# Side-chain changes in a nanobody against ClpS

The target was the bacterial ATP-dependent Clp protease adapter protein ClpS.

Target sequence: MSEVASQKQSATRTRKKSKTGEPSLYKVILLNDDYTTFDFVVSVLTGIFGKSVPEAVTITADVHHKGSGICGVFTRDIAETKVDMVTQSSKKAGFPLRCTIEKA

Starting nanobody, numbered sequentially along its chain: DVQLVESGGGLVQAGGSLRLSCAASGFTFSTYFMYWGRQAPGKGREWVSGIYKSDGRAYYADSVKGRFTISRDNAKNTLYLQMNNLKPEDTALYYCARALTMSLRGDYWGQGTQVTVSS

The predicted pose of the binder on its target:
């Protein structure tokens, strides 16, 4: 393998991270628990996910009644960033709020 | 001493209306998300409608959307459910509930008021 092939492979690998034209989309999903307050979840949805208060309360009611609720749909990198932001905010507030991603 | 006392149930013909009330005491009513649930004979409890503590947005199960209207009066510590165009499948024990956390486990429920819709 030549150095040129290696460099093309590296450039191709960098280019391939934007591959196939359409990146896969992922749902970010909040899960219920017995301790995280209703109001804290509303604040997460408005502050991290940019939801209006009415939308945030609707999603929060879904988590309460259905066990989970969809916060939004994003590319994988953004979805992982959103999950990290929720996790850090929850830890700072002292809540066990969990959130996952799922291929859309 | 948390108390939730429902009233206003009864027997009504299909197409009729009822207004349920829930008198709350023993807690700061205005700070809670409040909701109505129902339980038909032999079935589990079903969420019907909820209302955020600031008496802003109301939320409805699909089966009742457009027919039921939830409201609250924070000065009177009272939650309401106006039920219009009632159907036999709305027959259930209706209870109000106080939600605090993301789980139903921590909710407090009243004893309920029976609604029976005849064909």
């Amino acid at each position: 393998m030549s150095e040129v092939a290696s460099q093309k492979q590296s450039a191709t690998r960098t280019r391939k991270k934007s591959k196939t034209g359409e990146p896969s989309l992922y749902k970010v999903i909040l899960l219920n628990d017995d301790y995280t307050t209703f109001d804290f979840v509303v604040s997460v949805l408005t502050g991290i996910f940019g939801k209006s208060v009415p939308e945030a309360v609707t999603i929060t009611a879904d988590v309460h009644h259905k066990g989970s609720g969809i916060c939004g749909v994003f590319t994988r990198d953004i979805a992982e960033t959103k999950v990290d932001m929720v996790t850090q905010s929850s830890k700072k507030a002292g809540f066990p709020l969990r959130c996952t991603i799922e291929k859309a | 001493d948390v108390q939730l006392v429902e009233s206003g149930g009864g027997l009504v013909q299909a197409g009729g209306s009822l207004r349920l009330s829930c008198a709350a005491s023993g807690f700061t009513f205005s700070t809670y998300f409040m909701y109505w649930g129902r339980q038909a004979p032999g079935k589990g409890r079903e969420w019907v409608s909820g209302i955020y503590k600031s008496d802003g947005r109301a939320y409805y199960a699909d089966s009742v959307k457009g027919r039921f209207t939830i409201s609250r009066d924070n000065a009177k510590n009272t939650l309401y459910l106006q039920m219009n165009n009632l159907k036999p499948e709305d027959t259930a024990l209706y209870y109000c509930a106080r939600a605090l956390t993301m789980s139903l486990r921590g909710d407090y429920w009243g004893q309920g008021t029976q609604v029976t819709v005849s064909s």

All structures and binding outcomes were computed predictions, not measurements.

## Design 1: Y52H/L104N/D107H

The Y52H/L104N/D107H variant was predicted to associate far less readily than the starting nanobody, which remained the template, the best design so far. In the template, Tyr52 of CDR2 lay against target Phe38, Val42 and Val57 and hydrogen-bonded to Asp39. In CDR3, Leu104 touched target His64 and Asp107 hydrogen-bonded to it. The variant could not be placed reliably, and with both patches altered, no single change could be blamed.

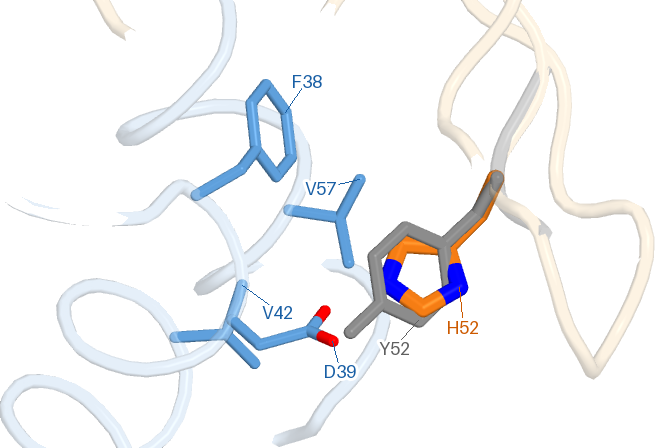
Y52H laid onto the template's pose, with the old side chain gray, the new one orange, and target Phe38, Asp39, Val42 and Val57 blue. In every panel, a dashed line is a polar contact in that particular model; the description keeps to bonds found in a majority of the models.

## Design 2: A99L

With A99L, predicted affinity sank far below the template's. Ala99 of CDR3 had rested against target His64, and the variant had no dependable binding mode. Leucine adds a branched extension to alanine's methyl group, probably more than this space could hold.

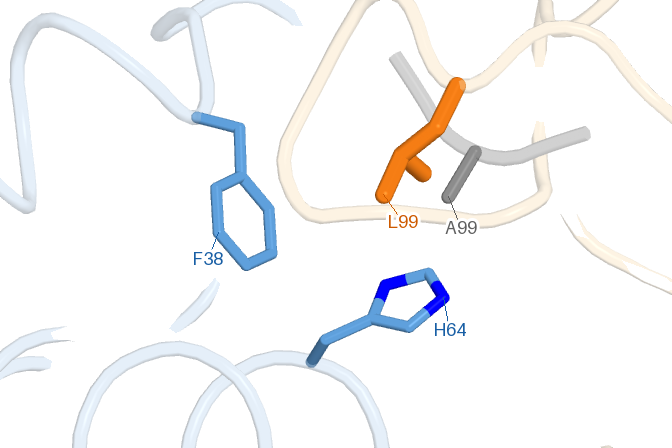
A99L beside target Phe38 and His64.

## Design 3: R105G

R105G was expected to weaken the complex. Arg105 of CDR3 had lain against target Asp34 and formed a salt bridge with it. The variant's placement was uncertain, but glycine removes the charge and loosens the backbone, and either could have accounted for the loss.

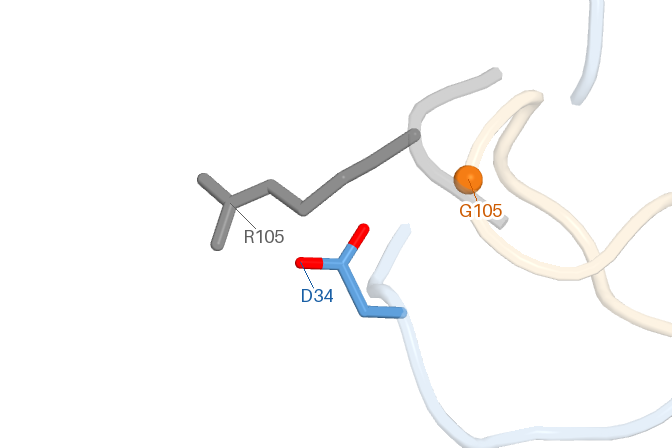
R105G beside target Asp34.

## Design 4: S103R/D107R

S103R/D107R was modelled as strongly affinity-reducing. Ser103 of CDR3 had made a main-chain hydrogen bond with target Asp33 and another bond to Asp34, while Asp107 engaged target His64. No credible complex emerged. Although arginine might seem suited to an acidic loop, its bulk at 103 or the charge reversal at 107 may have outweighed any attraction.

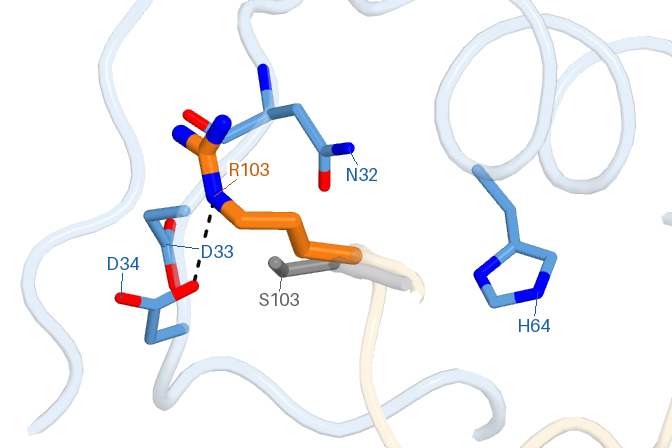
S103R among target Asn32, Asp33, Asp34 and His64.

## Design 5: Y52F/M102F

The Y52F/M102F variant was predicted to bind much less readily than the template. Y52F removed the hydroxyl available to target Asp39. Met102 of CDR3 had occupied a pocket lined by target Asn32, Thr36, Val41, Thr60 and Val63, where a rigid ring may have fitted poorly. The variant gave no trustworthy structure, and the two effects were inseparable.

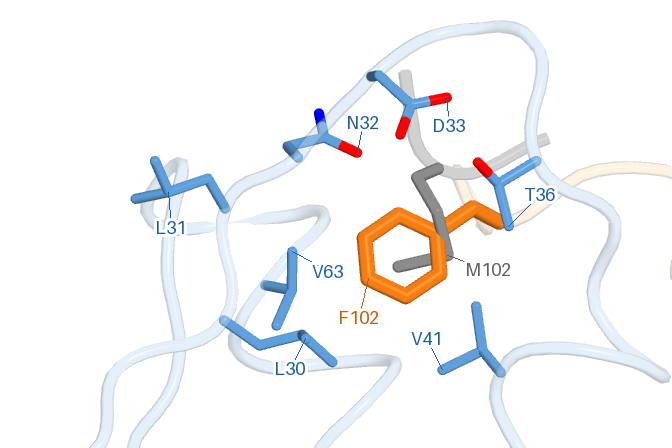
M102F with target residues including Asn32, Thr36, Val41 and Val63.

## Design 6: M102V

With M102V, computed affinity rose above the template's. Val102 kept the main-chain hydrogen bond to target Thr36 and the contacts with Asn32, Thr36, Val41 and Val63, but no longer reached Thr60. Binder Tyr35 shifted from target His65 to His64, and binder Thr101 lost a backbone hydrogen bond to His64.

The contacts alone did not explain the gain. Perhaps the short, β-branched valine steadied the loop and gave up less freedom on binding than methionine. This design became the template.

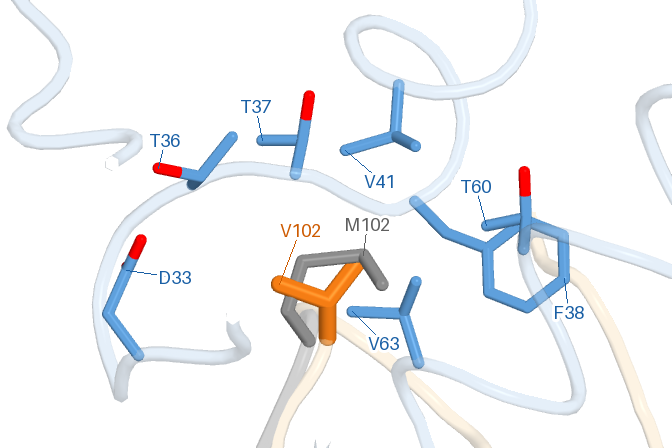
M102V with target residues including Thr36, Val41, Thr60 and Val63.

## Design 7: Y59I/T101H

Y59I/T101H was expected to strengthen the complex. In CDR2, Tyr59 had touched the target helix at Val57, Thr58 and Ala61, and isoleucine retained Thr58 and Ala61. In CDR3, His101 kept threonine's contacts with target Asp34 and Tyr35, extended to Thr36 and Thr37, and hydrogen-bonded to the Asp34 backbone.

Binder Ser103 also took over the contact with target Asn32 from Val102 and gained a bond to the Asp33 backbone. This comparison could not divide the credit, and both changes entered the template.

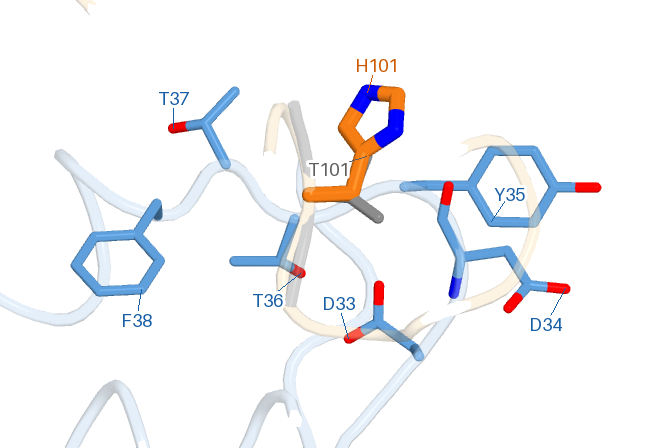
T101H along the target stretch from Asp33 to Phe38.

## Design 8: R57W/S103M/D107E

R57W/S103M/D107E was predicted to be sharply affinity-reducing. Arg57 of CDR2 had touched target Pro54, Ser103 had nestled against target Asn32 through Asp34, and Asp107 had bonded to target His64. The new contacts could not be assigned with confidence. Methionine lacks serine's hydroxyl, and glutamate holds its charge farther out than aspartate, so hydrogen bonds may have suffered at both sites.

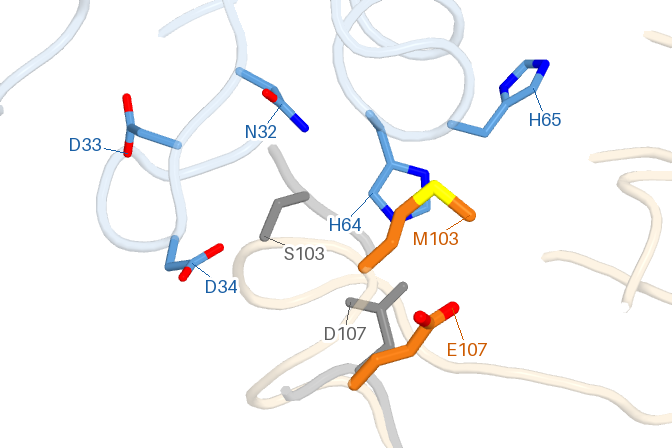
S103M and D107E laid onto the template's pose, near target Asn32, Asp33, Asp34, His64 and His65.

## Design 9: F33L/Y35H/I59L

In the model, the F33L/Y35H/I59L variant associated far less readily than the template. Binder Phe33 and Tyr35, both in CDR1, had met target Phe38 and His64 respectively, and Ile59 had met target Thr58 and Ala61. No reliable arrangement was found. Shrinking two aromatic residues while moving the branch point at 59 may have spoiled the fit.

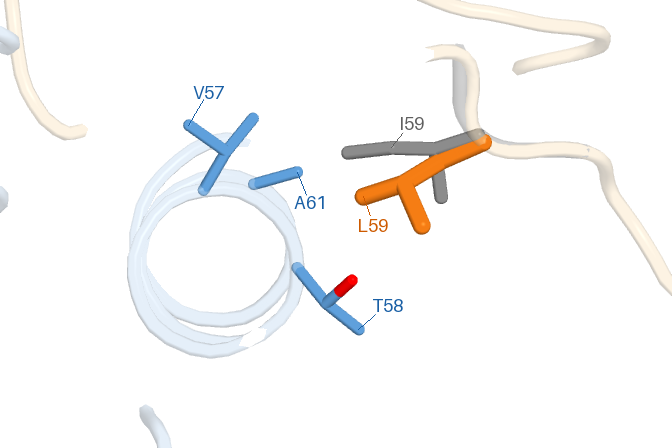
I59L laid onto the template's pose, beside target Val57, Thr58 and Ala61.

## Design 10: R57A

With R57A, predicted affinity fell far below the template's. Binder Arg57 had contacted only target Pro54, and the alanine variant could not be positioned with confidence. That modest contact did not explain so large a loss.

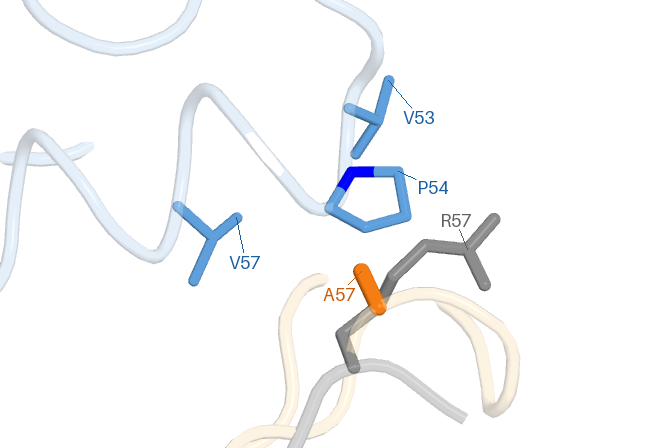
R57A near target Val53, Pro54 and Val57.

## Design 11: H101T

H101T was expected to leave the strength of the complex about unchanged. Threonine still touched target Asp34 and Tyr35 but gave up histidine's hydrogen bond and its reach to Thr36 and Thr37. Those extra contacts apparently added little, which pointed to Y59I as the useful change in design 7. The template kept His101.

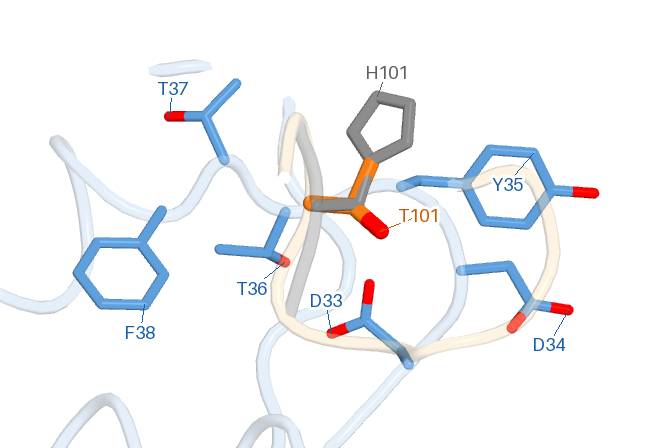
H101T along target Asp33 through Phe38.

## Design 12: V102H/R105K

V102H/R105K was computed to be heavily affinity-reducing. Val102 had sat against target Thr36, Val41 and Val63, and Arg105 had paired with target Asp34. The variant's geometry was unresolved. A polar ring may have suited the partly hydrophobic pocket badly, and lysine, though still positive, may not have reproduced arginine's salt bridge.

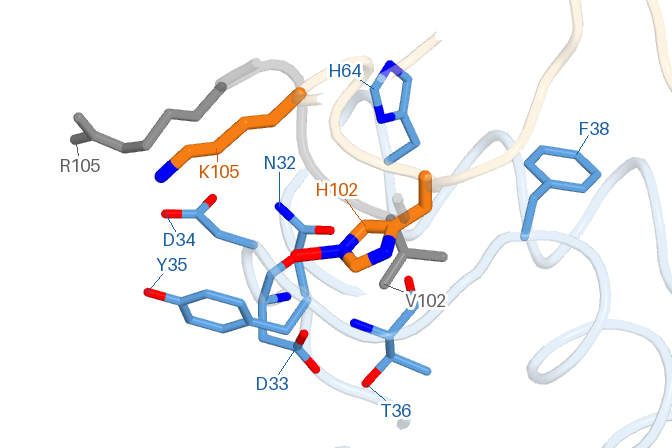
V102H and R105K with target residues including Asn32, Asp34, Thr36 and His64.

## Design 13: Y52L

The Y52L variant was predicted to associate much less readily than the template. It yielded no convincing complex. Leucine is hydrophobic, but it lacks both the ring and the hydroxyl with which Tyr52 had covered target Phe38, Val42 and Val57 and bonded to Asp39. Hydrophobicity alone therefore seemed insufficient here.

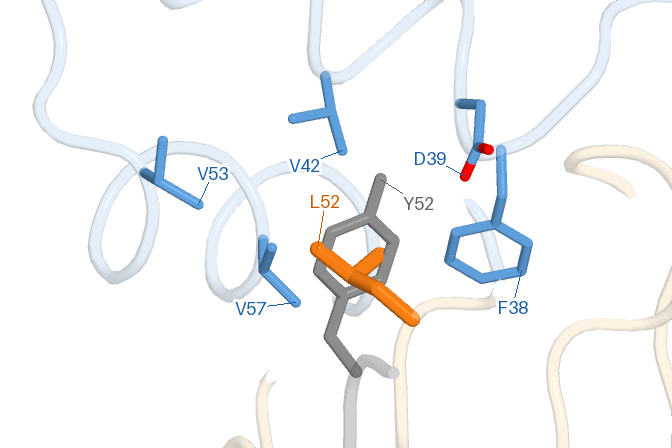
Y52L among target Phe38, Asp39, Val42, Val53 and Val57.

## Design 14: S103Q

With S103Q, modelled affinity dropped far below the template's. Ser103 had fitted against target Asn32 and Asp34 and hydrogen-bonded to Asp33 and Asp34, whereas the variant had no secure placement. Glutamine can also form hydrogen bonds, so its greater length was the likelier problem.

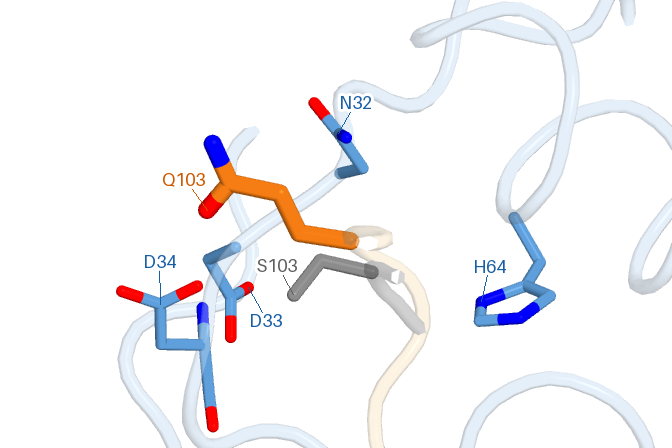
S103Q beside target Asn32, Asp33, Asp34 and His64.

## Design 15: R57W/S103H/D107A

R57W/S103H/D107A was expected to weaken the complex greatly. The changes put rings where the binder had met target Pro54 and the Asn32 to Asp34 loop, and removed the carboxylate that had engaged target His64. No dependable structure resulted. Crowding at 103 was again plausible, although the other changes may have contributed.

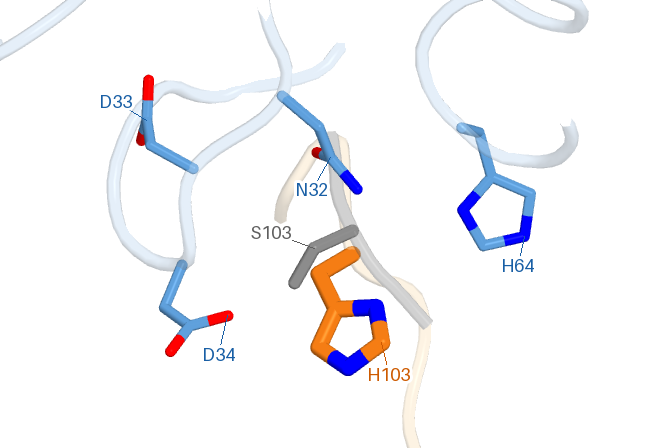
S103H near target Asn32, Asp33, Asp34 and His64.

## Design 16: R57A/L100Y/H101T

R57A/L100Y/H101T was predicted to be strongly affinity-enhancing. Ala57 kept the contact with target Pro54 and added Val57. In CDR3, Tyr100 preserved leucine's main-chain hydrogen bond with target Phe38 and newly leaned on Thr37. Thr101 drew back to target Asp34 and Tyr35, while binder Tyr52 gained packing against target Asp39.

Alone, R57A had been very unfavorable and H101T neutral. Tyr100 may have supplied an anchor that changed what position 57 needed, but L100Y was never tried singly, so the gain belonged to the combination. All three changes entered the template.

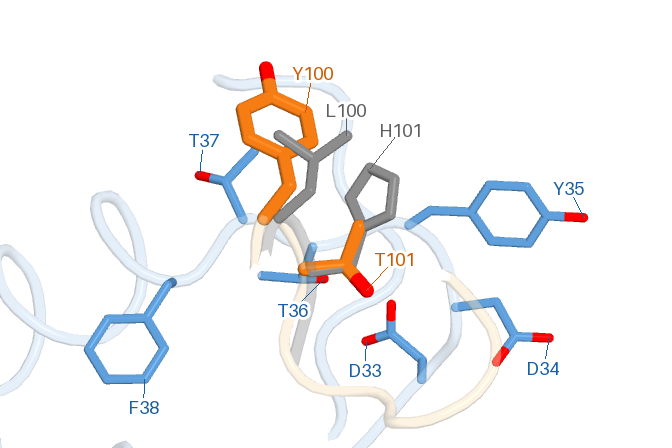
H101T and L100Y along target Asp33 through Phe38.

## Design 17: Y100L/V102I

The Y100L/V102I variant was modelled as associating far less readily than the new template. Leu100 kept the backbone bond with target Phe38 but lost Thr37. Ile102 gained target Asp33 and Thr60 and lost Val63, while binder Tyr35 and Ala99 both parted from target His64. The missing ring, the larger pocket residue, or both may have unseated the binder.

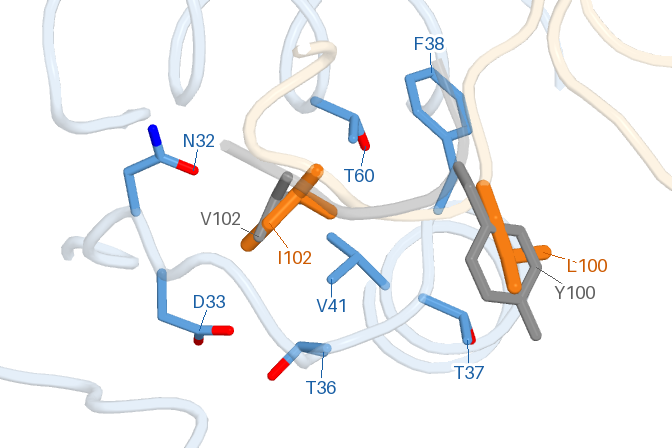
V102I and Y100L with target residues including Thr36, Thr37, Phe38, Val41 and Thr60.

## Design 18: A57R/L104G

With A57R/L104G, predicted affinity sank far below the template's. Arg57 touched target Pro54 but not Val57. Leu104 had covered target His64 and His65, whereas glycine only grazed His64. Binder Tyr52 also lost its hold on target Asp39 and Val42. Both patches thus appeared to loosen, and neither change could be singled out.

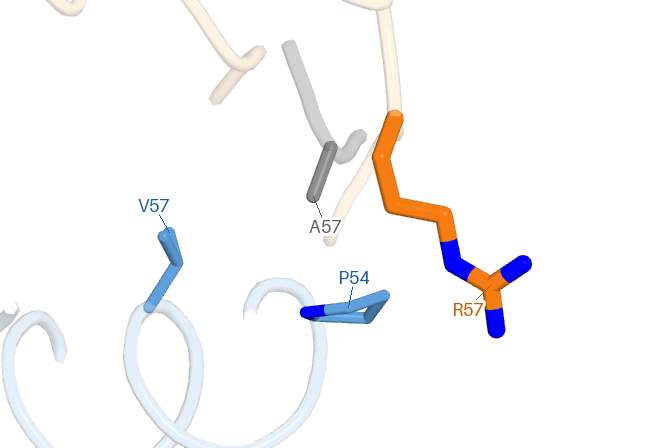
A57R beside target Pro54 and Val57.

## Design 19: K53P/V102I/D107S

K53P/V102I/D107S was expected to weaken the complex severely. Lys53 of CDR2 had formed a salt bridge with target Asp39, and proline instead touched Val57. Ile102 kept valine's contacts and added target Asp33, while Ser107 merely brushed target His64, without aspartate's hydrogen bond. Binder Tyr32 gained target Phe38 and Asp39, but binder Tyr52 left Phe38 and binder Tyr35 left His64. The new contacts apparently did not repay those lost, and the template stood.

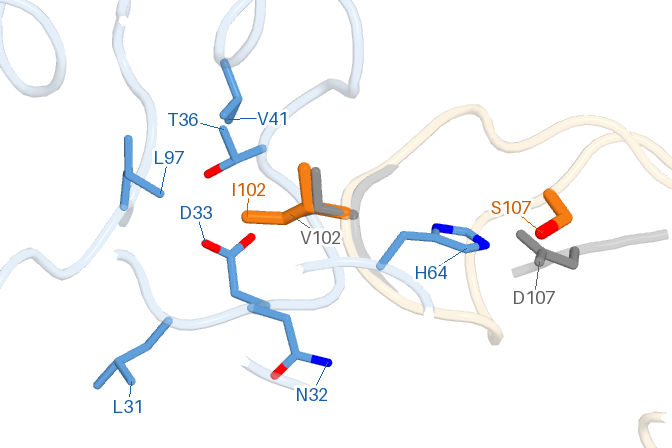
V102I and D107S with target residues including Asp33, Thr36, Val41 and His64.

## The final design

Design 16 was the best overall, with a predicted affinity far above that of the starting nanobody. It carried R57A/Y59I/L100Y/M102V.

Final sequence: DVQLVESGGGLVQAGGSLRLSCAASGFTFSTYFMYWGRQAPGKGREWVSGIYKSDGAAIYADSVKGRFTISRDNAKNTLYLQMNNLKPEDTALYYCARAYTVSLRGDYWGQGTQVTVSS

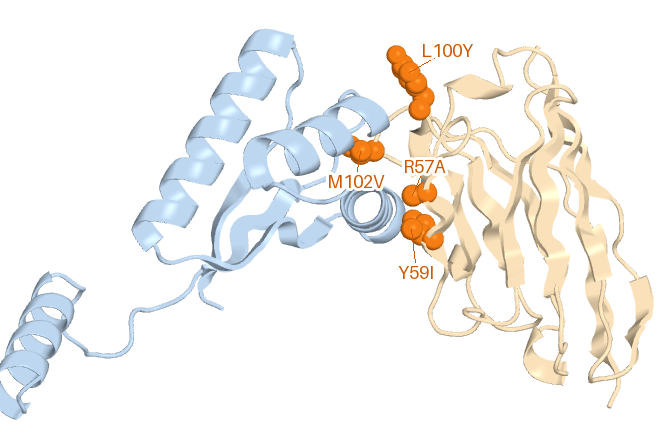
The whole final complex, with ClpS pale blue, the nanobody pale orange, and side chains that differ from the start as orange spheres.

## What ClpS wanted from a binder

The predictions favored a CDR3 whose backbone bonded to target Thr36 and Phe38, with a compact valine at 102 in the pocket beside target Val41 and Val63. Phenylalanine, histidine and isoleucine at 102 all appeared in much poorer designs, though always with other changes. Nearby, the predictions preferred a small, hydrogen-bonding Ser103 and a positive Arg105 facing target Asp34, and a small Ala99. Position 101 accepted threonine or histidine.

In CDR2, the favored design set Tyr52 across target Phe38, Val42 and Val57, paired Lys53 with target Asp39, and placed an aliphatic Ile59 by target Thr58. Ala57 was favored only alongside Tyr100 and Thr101. Binder Phe33 added aromatic packing at target Phe38, while binder Tyr35, Trp47, Leu104 and Asp107 surrounded target His64 and His65, although their separate contributions were not isolated.

The changes most clearly disfavored by the predictions were added bulk at 99 or 103, leucine in place of Tyr52, removal of the Arg105 side chain, and shortening of Arg57 on its own.